User: The target is a DUF1659 domain-containing protein from Lacticaseibacillus.

Target sequence: MSRNITSQTIVYTLTDPENEAFKQVRRMNNVDPDAKDEELLAIGQAFAKLYPNAALTSTVLQQQAAIVA

Starting minibinder: GKSTTKYLIVDVEKDKKGNVTTTFRLVEKDKKGNVIKDKAQKYTKKNVKKVVAELFGVDESSATAEILVVLVKLLANLPGPPPNTLTIDLTDQ

Reply: Nothing here is measured in a lab; both the structures and the effect of each substitution are computed predictions.

User: The first variant is F56Q/L90Q. What do those binder residues touch, and how does it fare?

Reply: F56, in the first helix, packs against target F47 and L50, while loop residue L90 rests on target R26 and forms a backbone hydrogen bond with it. The variant ranks worse, so the starting design remains the baseline. In a different pose, Q56 packs on target L50 and hydrogen-bonds to its backbone, and Q90 only grazes target Q24. Lost hydrophobic packing is a likely cause, though neither substitution can be singled out.

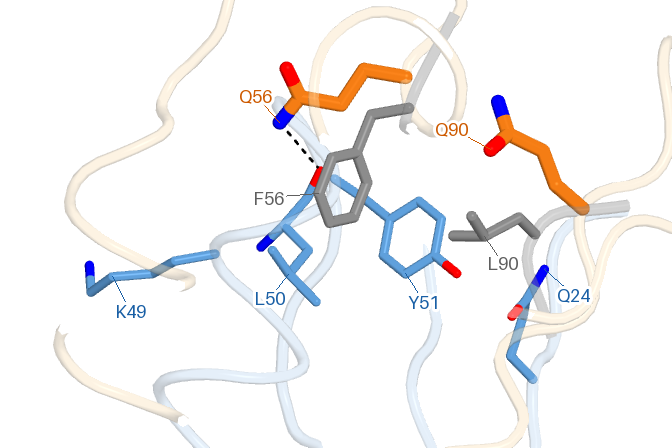
F56Q/L90Q near target Q24, L50 and Y51, with the old binder laid onto the new pose; old side chains are gray, new ones orange and target residues blue. Each close-up shows one of several predicted models, with close polar atoms joined by dashes; the text goes by what most predictions agree on, which may be fewer bonds.

User: L71, in the binder's second helix, sits against target I43. What does L71S do?

Reply: It ranks far worse, and no reliable pose emerges. Small, polar serine probably cannot cover the hydrophobic I43 as leucine does.

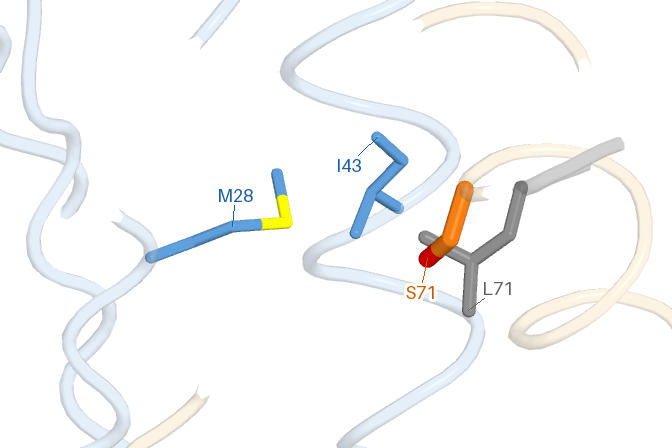
L71S beside target M28 and I43.

User: What about D89K, where the binder's fourth strand pairs backbone to backbone with target R27?

Reply: This also ranks far worse, with no dependable placement of the binder. Lysine could make the same backbone bond, so the trouble may be its positive charge beside the arginine.

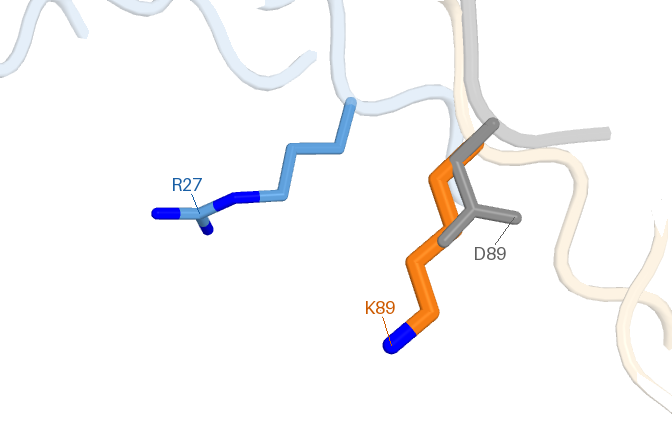
D89K beside target R27.

User: Binder loop residue S62 brushes target K49, L50 and P52. How does S62N compare?

Reply: It ranks better and becomes the baseline. N62 touches the same residues just as lightly, while binder V58 gains packing on target L50. The loop may settle differently, but the contacts at 62 do not explain the gain.

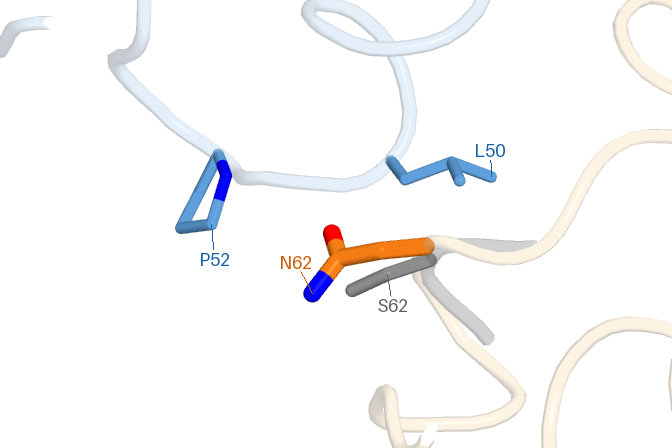
S62N near target L50 and P52.

User: Next is L74M/I88H. Helical L74 lies against target A35, E39 and I43, and strand residue I88 against target M28 and F47.

Reply: The pair ranks far worse, leaving the pose uncertain. Polar histidine seems poorly suited to M28 and F47, but methionine may contribute too.

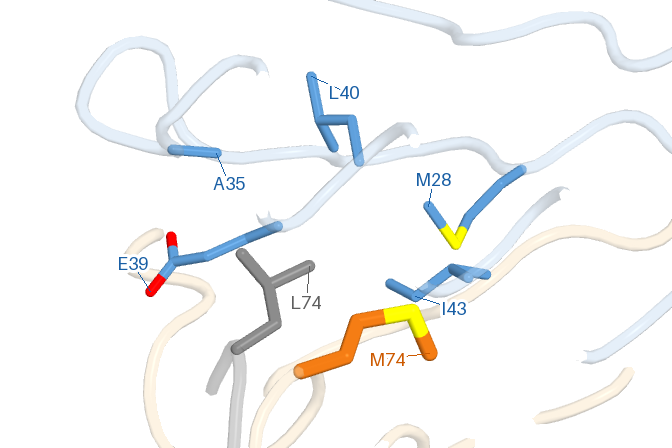
L74M near target A35, E39 and I43, with the variant laid onto the earlier pose.

User: And L71F/T85N? L71 covers target I43, and T85, on the fourth strand, has a backbone hydrogen bond with target N30.

Reply: That variant ranks worse. F71 reaches target M28, I43 and F47, but N85 hardly meets N30, and binder I67 and V70 lose contact with target L50 and A42, respectively. Either the ring crowds the helix or the lost hydrogen bond matters, or perhaps both.

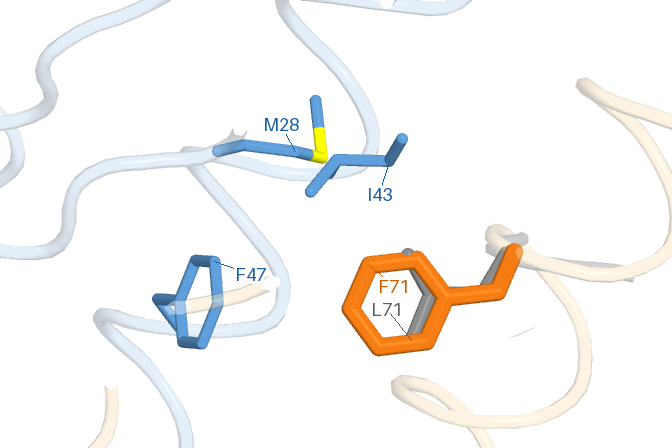
L71F beside target M28, I43 and F47.

User: In L74D/T87E, L74 again starts against target A35, E39 and I43, while T87 pairs with the backbone of target N29. What happens?

Reply: The ranking is worse. E87 keeps the pairing and adds a hydrogen bond and packing with N29. D74, however, leaves A35 and I43 and sits near the like-charged E39, and binder I67, L78 and L90 each lose a contact. Repulsion and lost packing are plausible causes, though the substitutions are not separated.

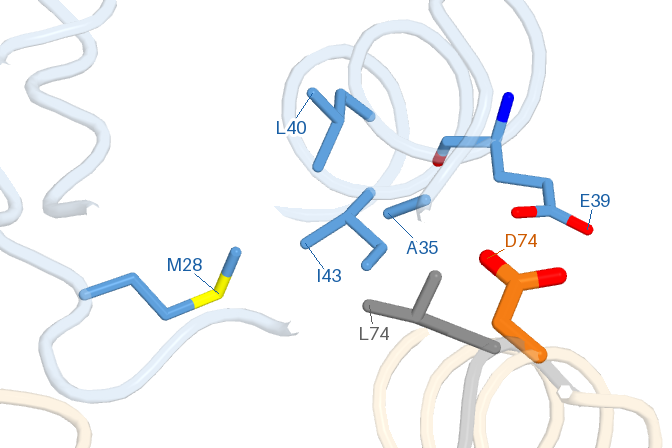
L74D near target A35, E39 and I43.

User: Binder L90 packs on target R26, which T91 only skims. How does L90W/T91Y do?

Reply: Far worse than the baseline. W90 still packs on R26, and Y91 grazes target K23 through R26. Binder T87 gains a hydrogen bond to target N29 and binder D89 a salt bridge to target R27, while binder V58 leaves target L50. The rings may be too bulky, but these contacts hardly explain so large a drop.

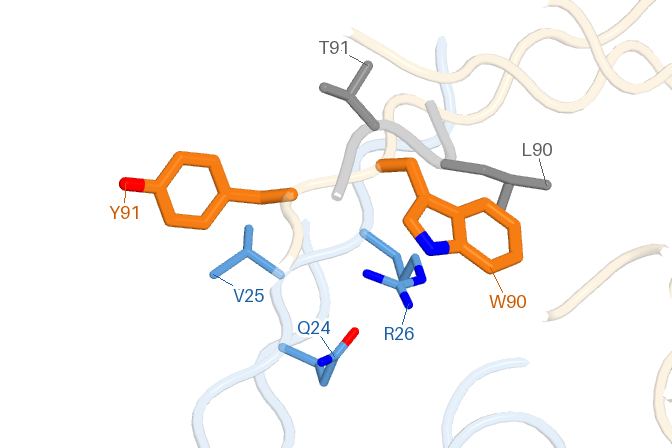
L90W/T91Y beside target Q24, V25 and R26.

User: What if L71, on target I43, is changed with L71A?

Reply: The design ranks far worse. A71 has no consistent target contact, and binder F56 and V58 lose their packing on the target helix. New contacts elsewhere, including a salt bridge from binder D92 to target R26, do not compensate. Together with serine, this suggests that position 71 needs enough hydrophobic bulk to reach the target.

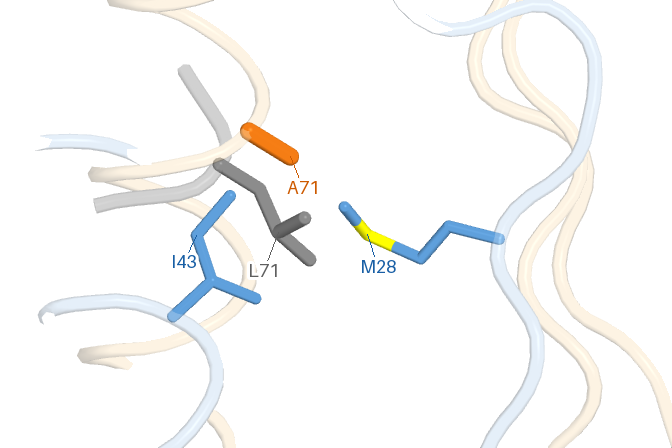
L71A near target M28 and I43.

User: D89E changes the residue paired with the backbone of target R27. Does it matter?

Reply: It ranks worse. The pairing survives and binder T91 and D92 gain contacts, but binder V58, V70 and L78 each lose one. Since lysine fares much worse, negative charge probably helps here, with the shorter aspartate fitting best.

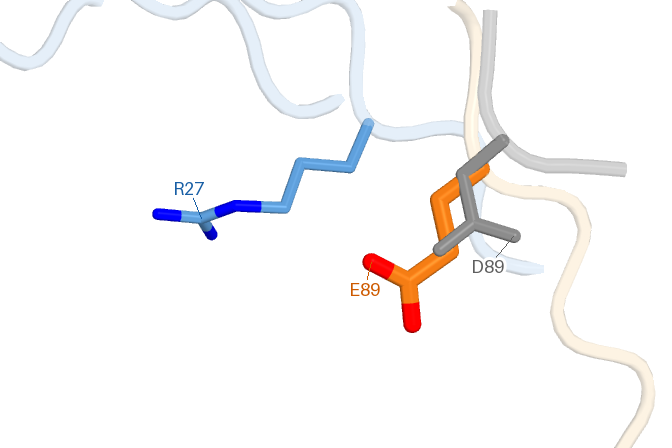
D89E beside target R27.

User: V70, on the binder's second helix, touches target A42 and I43. What about V70L?

Reply: The ranking is essentially unchanged, so valine stays. L70 touches the same pair, suggesting that extra bulk fits but adds little.

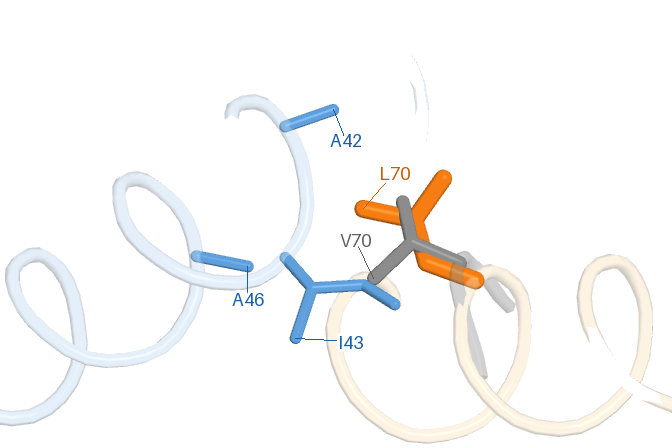
V70L beside target A42, I43 and A46.

User: Binder strand residue L86 packs on target M28. How does L86F rank?

Reply: Worse. F86 lies against target N30 and V31 instead, perhaps because the ring cannot fit where leucine meets the methionine.

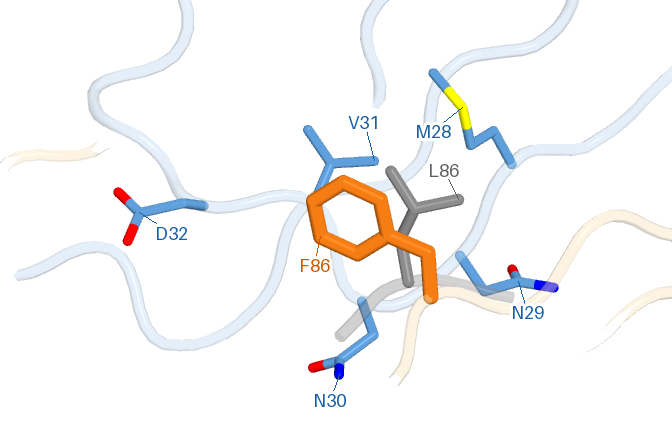
L86F near target M28, N30 and V31.

User: And I88R, replacing the isoleucine against target M28 and F47?

Reply: It ranks far worse, without a trustworthy pose. A long, charged side chain probably suits this hydrophobic patch badly. Position 88 is thus sensitive by itself, consistent with the earlier histidine variant.

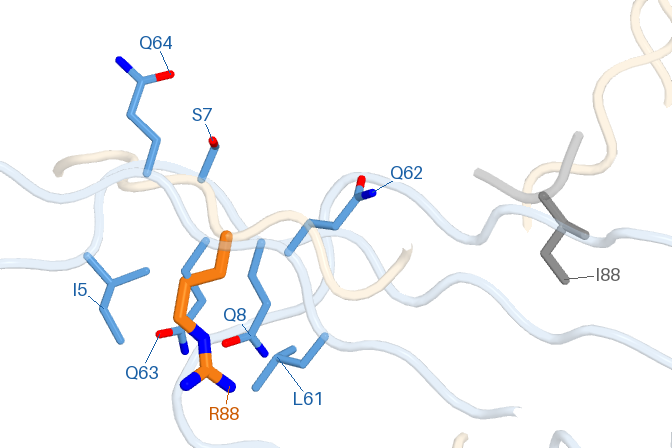
I88R with target I5, S7, Q8 and L61 through Q64, the variant laid onto the earlier pose.

User: A53, in the binder's first helix, has no lasting target contact. What does A53S do?

Reply: The two designs rank about level, and alanine is retained. S53 also makes no regular contact, which likely explains the indifference.

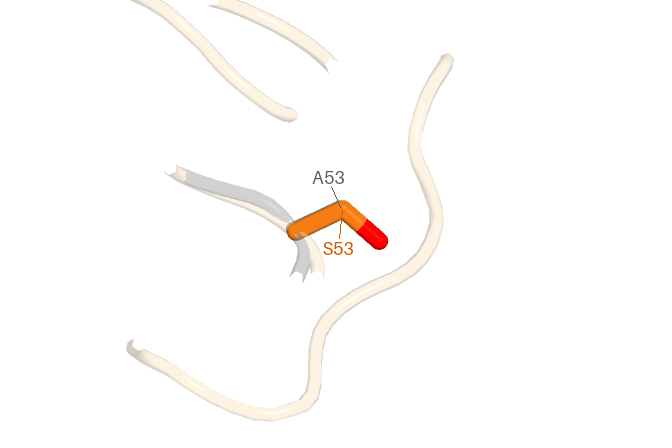
A53S, with no target residue close enough to draw.

User: How about L86H, at the leucine touching target M28?

Reply: This one ranks worse. H86 packs on target N30 and hydrogen-bonds to its backbone, but gives up M28. Both rings tried here lose that contact, suggesting it matters more than what they gain.

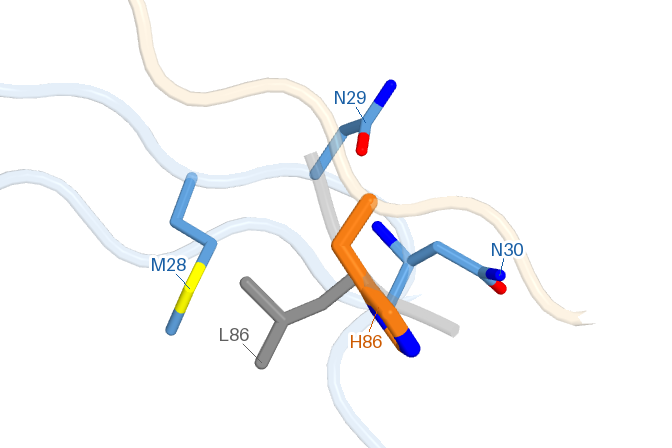
L86H beside target M28, N29 and N30.

User: V70E puts glutamate where valine meets target A42 and I43. What is the result?

Reply: It ranks better and joins S62N in the baseline. The pose shifts, and E70 forms a salt bridge with target K49. Binder I67, L68 and L71 gain packing on target K49, L50 and A46, respectively, while binder F56 and V58 lose contacts. The charge pair probably favors a new seating of the helix, which leucine could not offer.

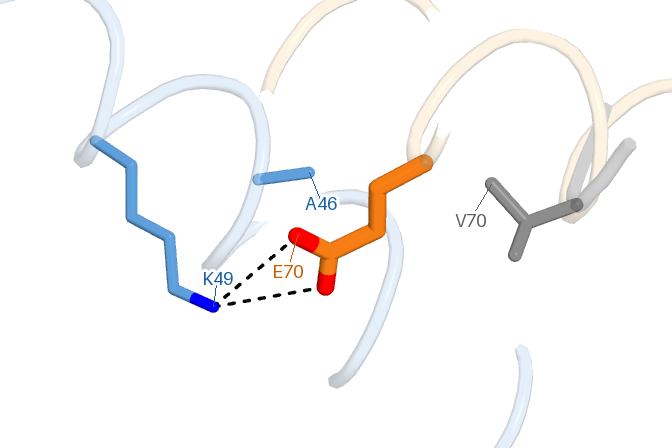
V70E near target A46 and K49, with the old binder laid onto the new pose.

User: Now N62S/G80H, both in binder loops. N62 no longer contacts the target consistently, and G80 has a backbone hydrogen bond with target D32.

Reply: The variant ranks better, and both substitutions are kept, restoring the original S62. Neither new residue holds a stable contact, but binder L78 gains packing on target E39, and binder P79 on target D32 and D34. The loop around 80 may be reshaped, though neither substitution can take the credit alone.

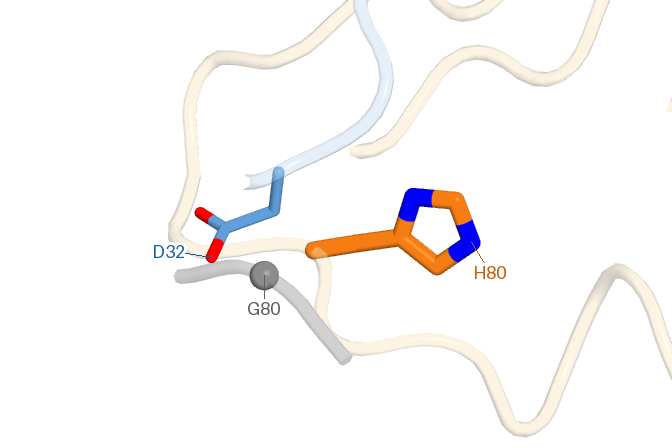
G80H near target D32.

User: Which design is best overall?

Reply: That last variant, which differs from the start by V70E/G80H. It ranks far better than the starting design, with a confidently predicted interface.

Final sequence: GKSTTKYLIVDVEKDKKGNVTTTFRLVEKDKKGNVIKDKAQKYTKKNVKKVVAELFGVDESSATAEILVELVKLLANLPHPPPNTLTIDLTDQ

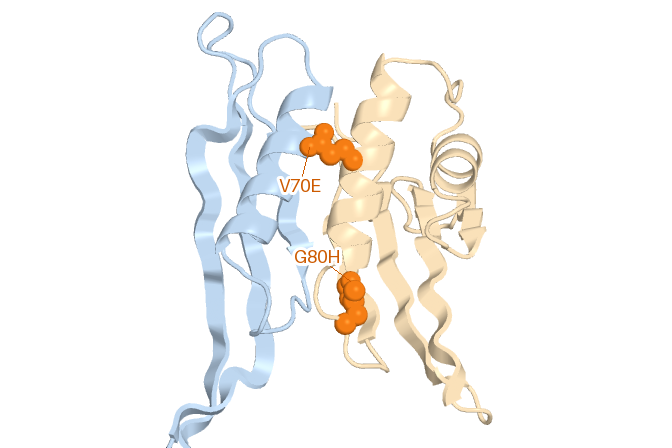
The final complex, with the target pale blue, the binder pale orange and side chains that differ from the start as orange spheres.

User: What does this target want from a binder?

Reply: The predictions favor a helix against the target's helix and a strand paired with its strand. On the binder helix, I67, L68, L71, L74 and L75 cover the hydrophobic face running from target A42 to L50. Leucine suits 71 best among the residues tried, and glutamate at 70 pairs with target K49. Binder L78 and P79 extend the contact toward target E39 and D32.

On the binder strand, T87 and D89 supply backbone pairing with target N29 and R27, with aspartate preferred at 89. Branched hydrophobic L86 and I88 meet target M28, and I88 also reaches target F47.

The predictions disfavor small residues at 71, rings at 86, arginine at 88, and lysine or glutamate at 89. Evidence from paired substitutions, which is less certain, also argues against an acid at 74 and large aromatics at 90 and 91.